The binder covers a mostly helical face of a site-specific integrase from Lactococcus laudensis, where aliphatic and aromatic side chains lie among lysines and acidic residues. The target sequence may be just one domain of that protein. The binder is a 71-residue minibinder with three helices.

Target sequence: MYDWDEIVAEFNIEMQIKGFSEKTIQNYYYKLKKSKMFFESQGIKYIDTITKQDIKKYILFLREEGAQAIYIKGTSNNYQLIHLKMKLEKNTEN

Starting binder: NVVEAVRELAKINKGLAKAYMIIYAIEYPEKIIEAAEELSEEEVEANYAELDEKLDELEEVIEEVEEELEQ

A model of the two together, with the target as the first chain:
Amino acid sequence: MYDWDEIVAEFNIEMQIKGFSEKTIQNYYYKLKKSKMFFESQGIKYIDTITKQDIKKYILFLREEGAQAIYIKGTSNNYQLIHLKMKLEKNTEN
Amino acid sequence: NVVEAVRELAKINKGLAKAYMIIYAIEYPEKIIEAAEELSEEEVEANYAELDEKLDELEEVIEEVEEELEQ
């Protein structure tokens, strides 16, 4: 069994070797760090012990988090977009 | 190809393959969420079902590599 942080550091190196951009590698680092917080909350200490079922639980967590964000964004954005669209149609009516 | 990337990483270390599998599982839903305005609920569920099938495939690949390394 391997320490989580050690594996993430090695993963970062492997992505550098494969020629991934620094931006992509940094993005992967943050995604793994965020997922670590979730898996630790589930009692999982080692990344090599993670099962498909553990990942599915994380996907469901992200799905619920994403659905809430879309609902809030959609409600606010729809109101703003409706008002903007009405202004544009009024000014550019041909 | 995600399957071949996971296979290559599993040959080095199982934890690296798991890390990439987690990355894939995160990025797939991000694309679904970005397209959600254009997708029906049925299409969203179909995309998550496809993800579930792909995760099965990745887990099998990791097991295959572990067996090959033991030989």

Every structure and outcome here comes from computation, and none from measurement. Each round makes one change to the current lead, the best design so far, and is compared with it. A change is carried forward only where this is stated.

In the starting design, E27 on the binder's second helix lies against the target's K31 and forms a salt bridge with it. Does E27->F favour binding or disfavour it? It is predicted to disfavour it. The phenylalanine touches target Y28 and K31 but cannot pair with the lysine's charge, and binder D52 loses its close fit against target K56. The new aromatic contact probably does not repay the lost salt bridge.

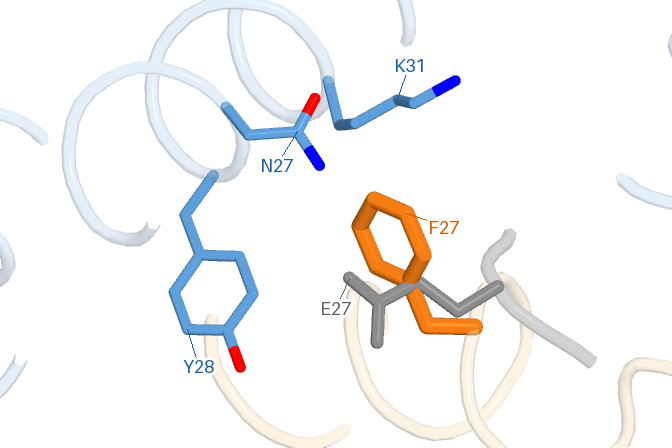
E27->F beside target N27, Y28 and K31, with the old side chain in gray, the new one in orange and target residues in blue. Dashes in these pictures mark polar contacts in a single prediction; a bond that most other predictions lack is treated as absent in the text.

Binder I23, also on the second helix, rests on target F11, Y28 and L32. If we swap in I23->V, does the binder hold onto the target any differently? Not really; the predicted hold is about the same. Valine, one carbon smaller, gives up F11 but keeps Y28 and L32, which appears to be enough. Elsewhere, binder K18 and P29 settle against target I50 and I59 respectively.

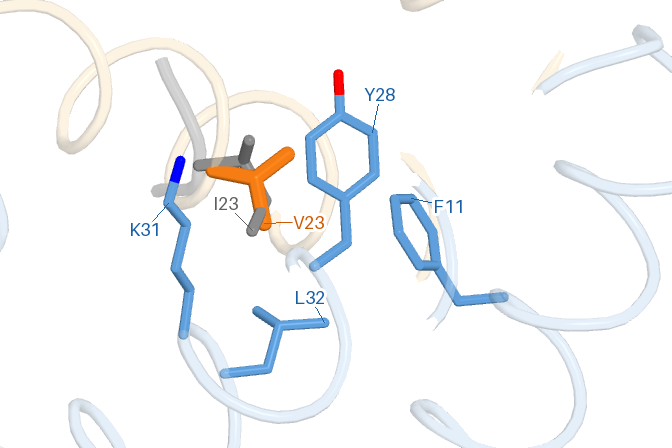
I23->V with target F11, Y28, K31 and L32.

A36, further along that binder helix, has no lasting contact with the target. Would A36->G disrupt binding? No, binding looks undisturbed in the model. Glycine makes no steady contact either. It tends to loosen helices, but any such cost does not show here.

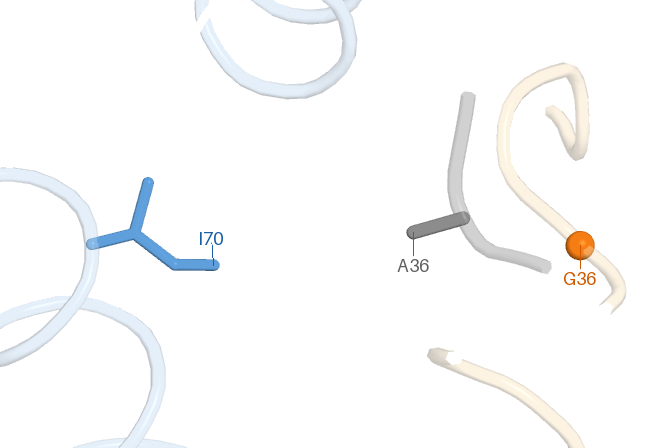
A36->G with target I70.

Does E27->D, which shortens the binder's acidic partner for target K31, reduce binding? No, binding is predicted to hold. Aspartate keeps the salt bridge, though it no longer lies along the lysine. Binder A25 and L51 slip off target I59, while binder D52 reaches target K52. Set beside the phenylalanine result, this suggests that charge matters more than length at position 27.

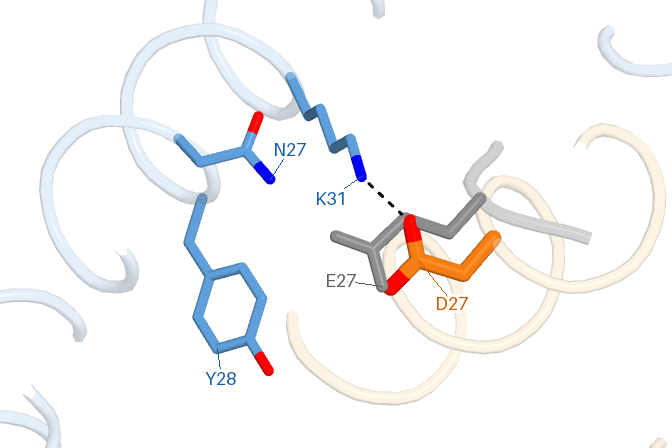
E27->D with target N27, Y28 and K31.

On the binder's third helix, E45 forms a salt bridge with target R63. Does E45->L favour binding or disfavour it? Neither, the prediction suggests. Leucine finds no steady partner, and binder L51 loses touch with target I59. This salt bridge seems dispensable, perhaps because charge pairs exposed to water often contribute little.

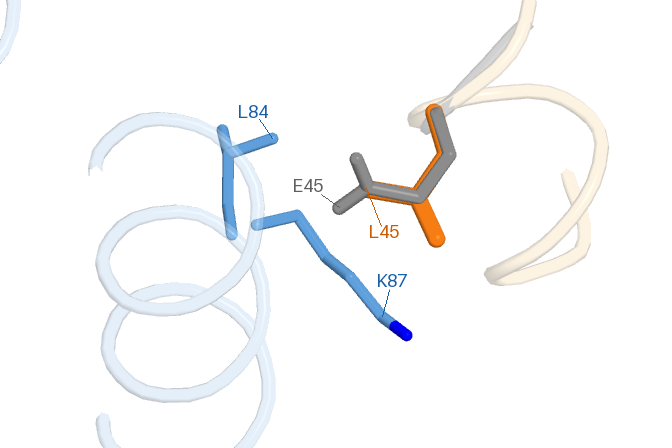
E45->L with target L84 and K87, the old binder laid onto the new pose.

Binder I33, on the second helix, leans on target I70. With I33->R, does the binder hold on any differently? Yes, it is predicted to hold on better, and this variant becomes the current lead. Arginine lies against target G66 instead, and binder K18 adds a contact with target I50. A long, flexible side chain with a water-friendly tip may suit this edge of the interface. No new salt bridge appears, however, so the contacts explain the gain only in part.

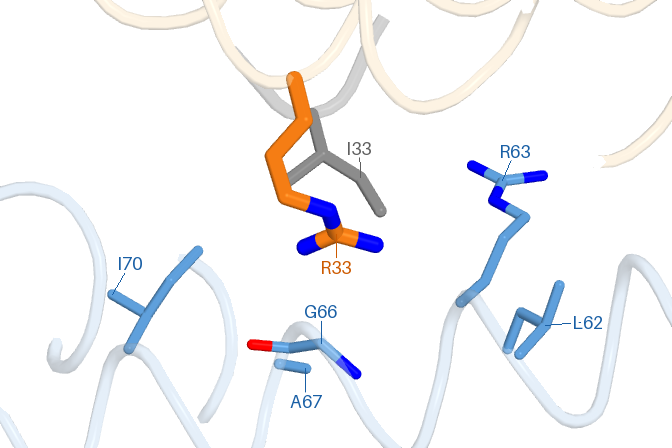
I33->R with target L62, R63, G66, A67 and I70.

D52, on the binder's third helix, both touches target K56 and pairs with its charge. Would D52->N disrupt binding? No, computed binding is essentially unchanged. Asparagine has nearly the same shape and stays against K56 without the salt bridge, so the charge at this position appears optional.

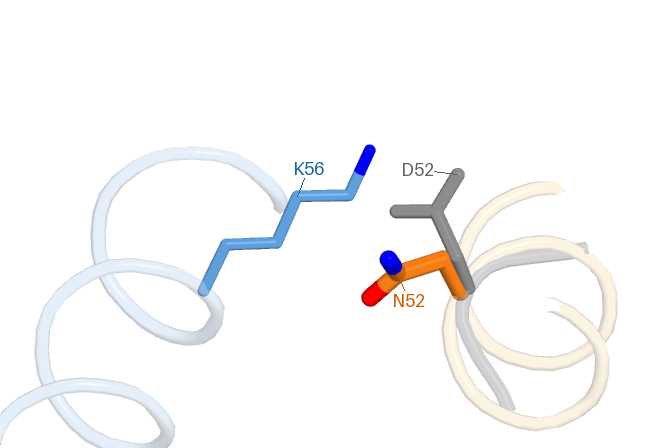
D52->N with target K56.

Does V61->I, at a third-helix binder position with no steady target contact, reduce binding? No, modelled binding holds. Isoleucine is no more engaged than valine was, and its extra carbon presumably has nothing on the target to reach.

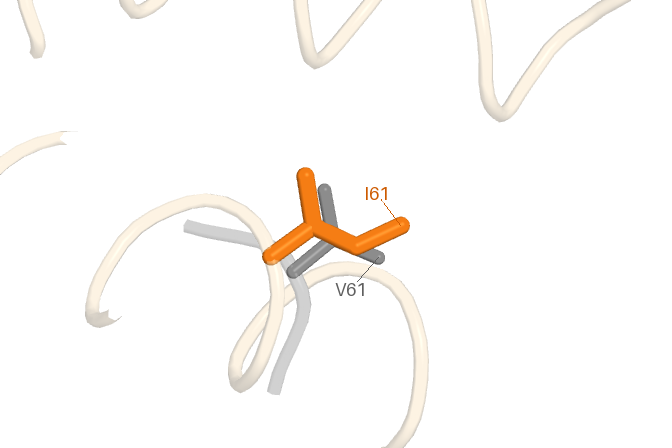
V61->I, with no target residue near enough to be drawn.

M21, on the binder's second helix, sits against target I55. Does M21->F favour binding or disfavour it? The model disfavours it. Phenylalanine still meets I55 but gains no new partner, and binder D52 no longer fits closely against target K56. Both side chains are nonpolar, so shape is the likely cause: a rigid ring may adapt less well than flexible methionine.

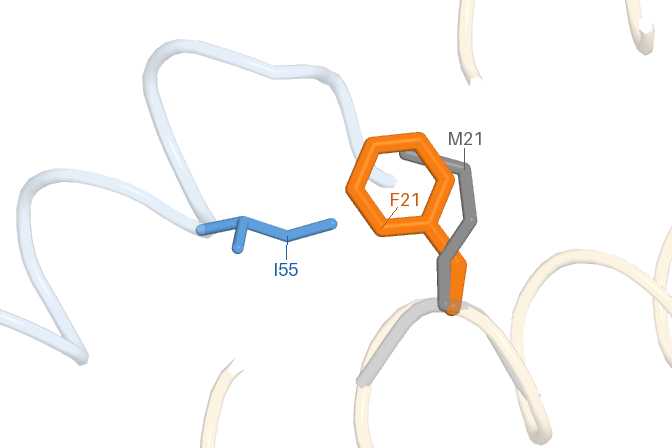
M21->F with target I55.

Binder E37, on the second helix, makes no consistent contact with the target. If we swap in E37->D, is the hold any different? Not really; it is predicted to be much as before. Aspartate keeps the charge and also stays clear of the target, leaving the interface little to respond to.

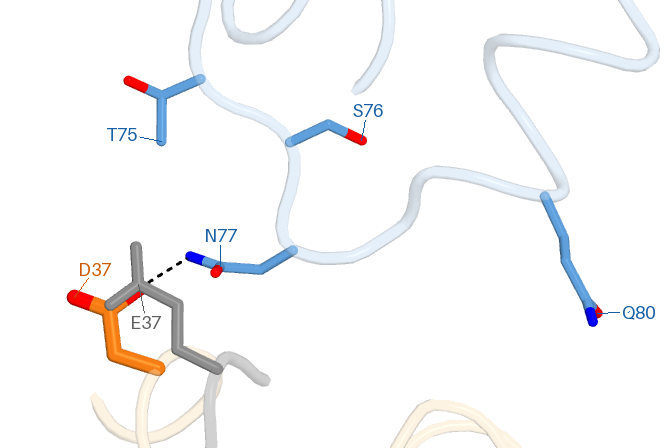
E37->D with target T75, S76, N77 and Q80.

E59, on the binder's third helix, touches target K52 and hydrogen-bonds to its backbone. Would E59->D disrupt binding? No, predicted binding stays about level. The shorter acid still touches K52 but loses the hydrogen bond. Binder D56 gains a salt bridge with target K56, and binder I26 comes off target L62. Either the hydrogen bond is worth little or these shifts balance out.

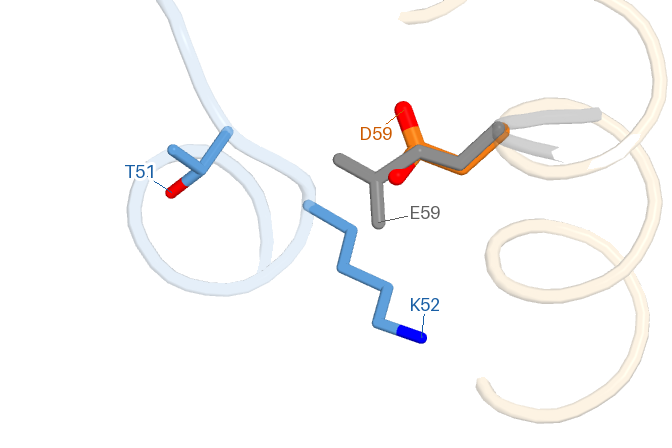
E59->D with target T51 and K52.

The small A25 on the binder's second helix fits against target I59. Does A25->V reduce binding? Yes, it is predicted to reduce it. Valine touches target I55 as well as I59, but binder I22 loses I55 and binder K18 loses target D48. Binder D56 also shifts, easing off target K52 and pairing with target K56. The branched side chain probably crowds a snug spot and displaces its neighbours.

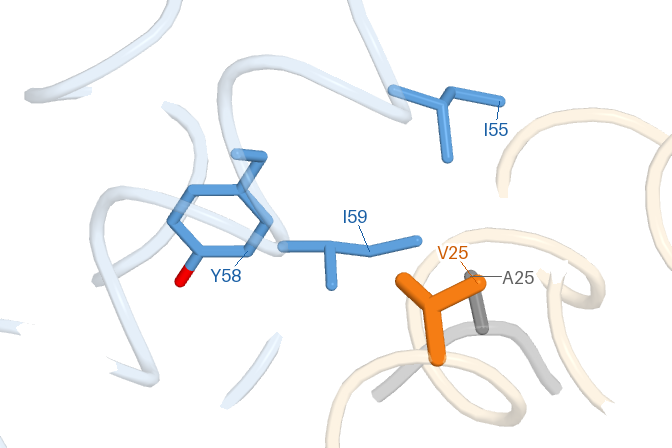
A25->V with target I55, Y58 and I59.

Another alanine on that binder helix, A19, nestles against target F11 and L32. Does A19->E favour binding or disfavour it? In the prediction it disfavours it. Glutamate keeps those partners, extends to target I7, V8 and I47, and hydrogen-bonds to the backbone of V8, while binder K18 loses target D48. The added contacts likely come at the price of burying a charge among nonpolar groups, with no positive partner to offset it.

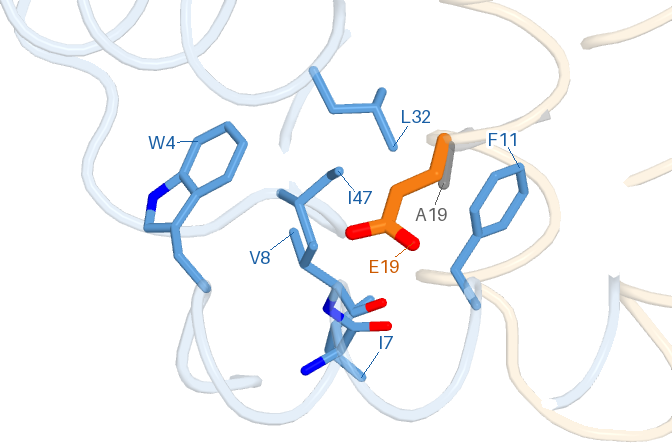
A19->E with target W4, I7, V8, F11, L32 and I47.

Binder I22, in the same stretch of helix, reaches in among target L32, F39, I47 and I55. With I22->G, does the binder hold on any differently? Yes, it is predicted to lose hold by a wide margin. Glycine only grazes I55, and a new salt bridge between binder D56 and target K56 does not make up for it. Removing the side chain probably leaves a hydrophobic pocket empty, and glycine may also weaken the helix.

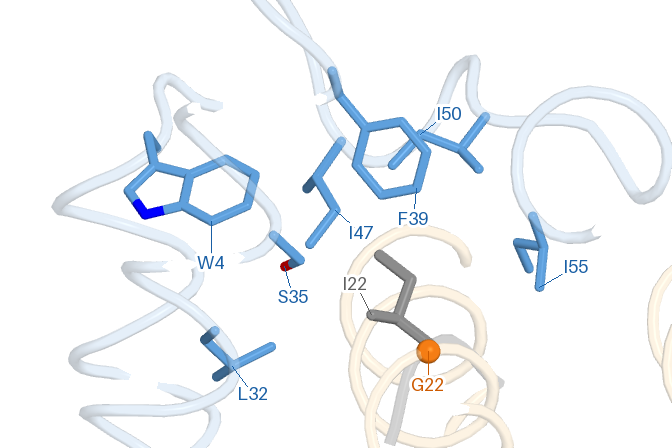
I22->G with target W4, L32, S35, F39, I47, I50 and I55.

Y48, on the binder's third helix, lies across target I59 and R63. Would Y48->R disrupt binding? Yes, the model has binding disrupted. Arginine gives up the ring's contacts and brings a positive charge close to R63. The salt bridge from binder E45 to R63 disappears, and binder I26 and L51 lose target L62 and I59 respectively. Lost packing, perhaps compounded by repulsion, is the likely cause.

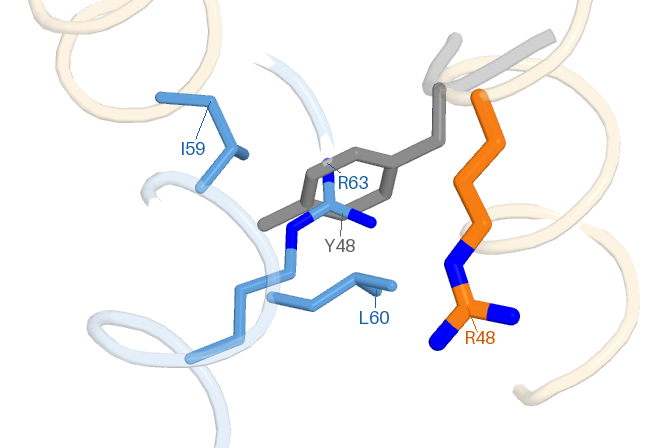
Y48->R with target I59, L60 and R63.

Does Y48->L, an uncharged replacement for the same tyrosine over target I59 and R63, reduce binding? Yes, predicted binding falls. Leucine makes no steady contact, so repulsion cannot be the whole story at this position. The E45 salt bridge and the L51 contact vanish from the binder again, but both were lost in the E45->L round at no evident cost. That points to the tyrosine's own reach and flat ring as what matters.

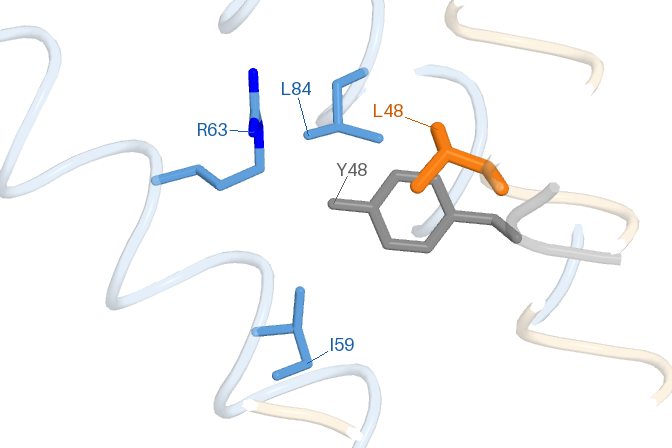
Y48->L with target I59, R63 and L84.

P29, within the binder's second helix, only brushes target I59. Does P29->H favour binding or disfavour it? It is predicted to favour it, and this variant, which retains R33, becomes the current lead. Histidine settles against target I59, L62 and R63, and the salt bridge to target K56 passes from binder D52 to D56. The ring likely covers surface that proline could not reach, and removing a proline may also ease the helix.

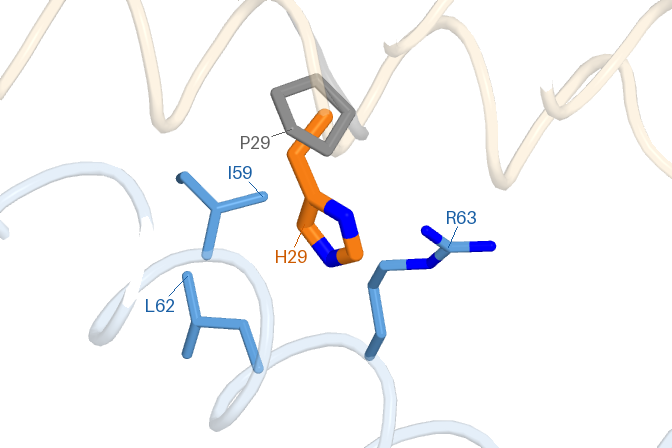
P29->H with target I59, L62 and R63.

Binder Y20, on the second helix, rests against target F11. If we swap in Y20->F, does the binder hold on any differently? Not really; the computed hold is the same as before. Phenylalanine keeps the contact with F11, which suggests that the tyrosine's hydroxyl adds little.

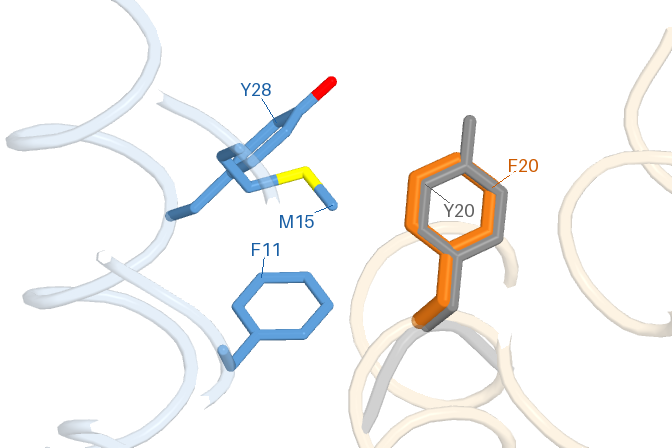
Y20->F with target F11, M15 and Y28.

In the current lead, binder I23 still touches target F11, Y28 and L32. Would I23->V disrupt binding now that R33 and H29 are present? No, binding again looks undisturbed in the prediction. Valine once more lets go of F11 and keeps Y28 and L32, while binder Y20 picks up target M15 and binder E27 picks up target Y28. These neighbours may help make up for the smaller side chain.

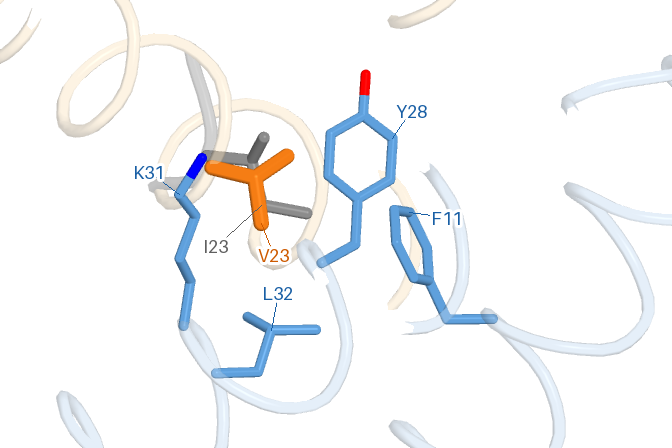
I23->V in the current lead, with target F11, Y28, K31 and L32.

The best design overall carries P29->H/I33->R. It is predicted to bind far better than the starting design, and its interface is modelled with confidence.

Final binder: NVVEAVRELAKINKGLAKAYMIIYAIEYHEKIREAAEELSEEEVEANYAELDEKLDELEEVIEEVEEELEQ

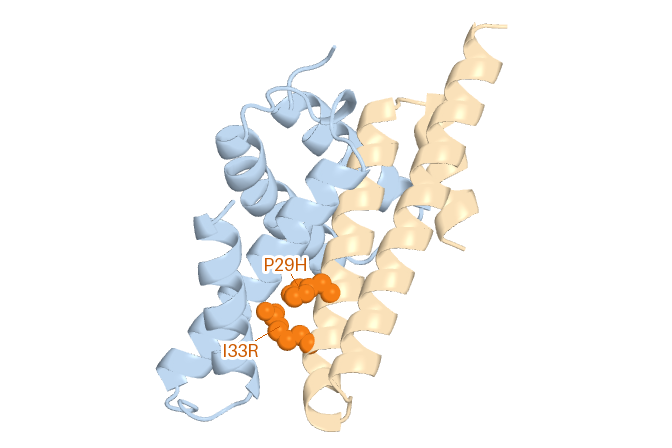
The whole final complex, with the target in pale blue, the binder in pale orange and the side chains that differ from the start as orange spheres.

Against this target, the predictions favour a binder whose second helix fills the nonpolar surface without crowding it. Binder position 22 needs a substantial hydrophobic side chain, such as isoleucine, for the pocket of target L32, F39, I47 and I55. Around it, alanine fares better than the larger residues tried at 19 and 25, and methionine better than phenylalanine at 21. Position 23 accepts isoleucine or valine, and position 20 tyrosine or phenylalanine.

Around target I59 and R63, the predictions favour rings, with histidine at binder position 29 and tyrosine at 48. They also favour an acid of either length at 27, facing target K31. Arginine is preferred to isoleucine at 33, although it makes no steady target contact in the final model and its role remains uncertain. The salt bridges from binder 45 and 52 and the hydrogen bond from 59 each appear expendable. The things to avoid are emptying the pocket at 22, burying a charge at 19, adding bulk at 21 or 25, removing the acid at 27, and trading the ring at 48 for leucine or arginine.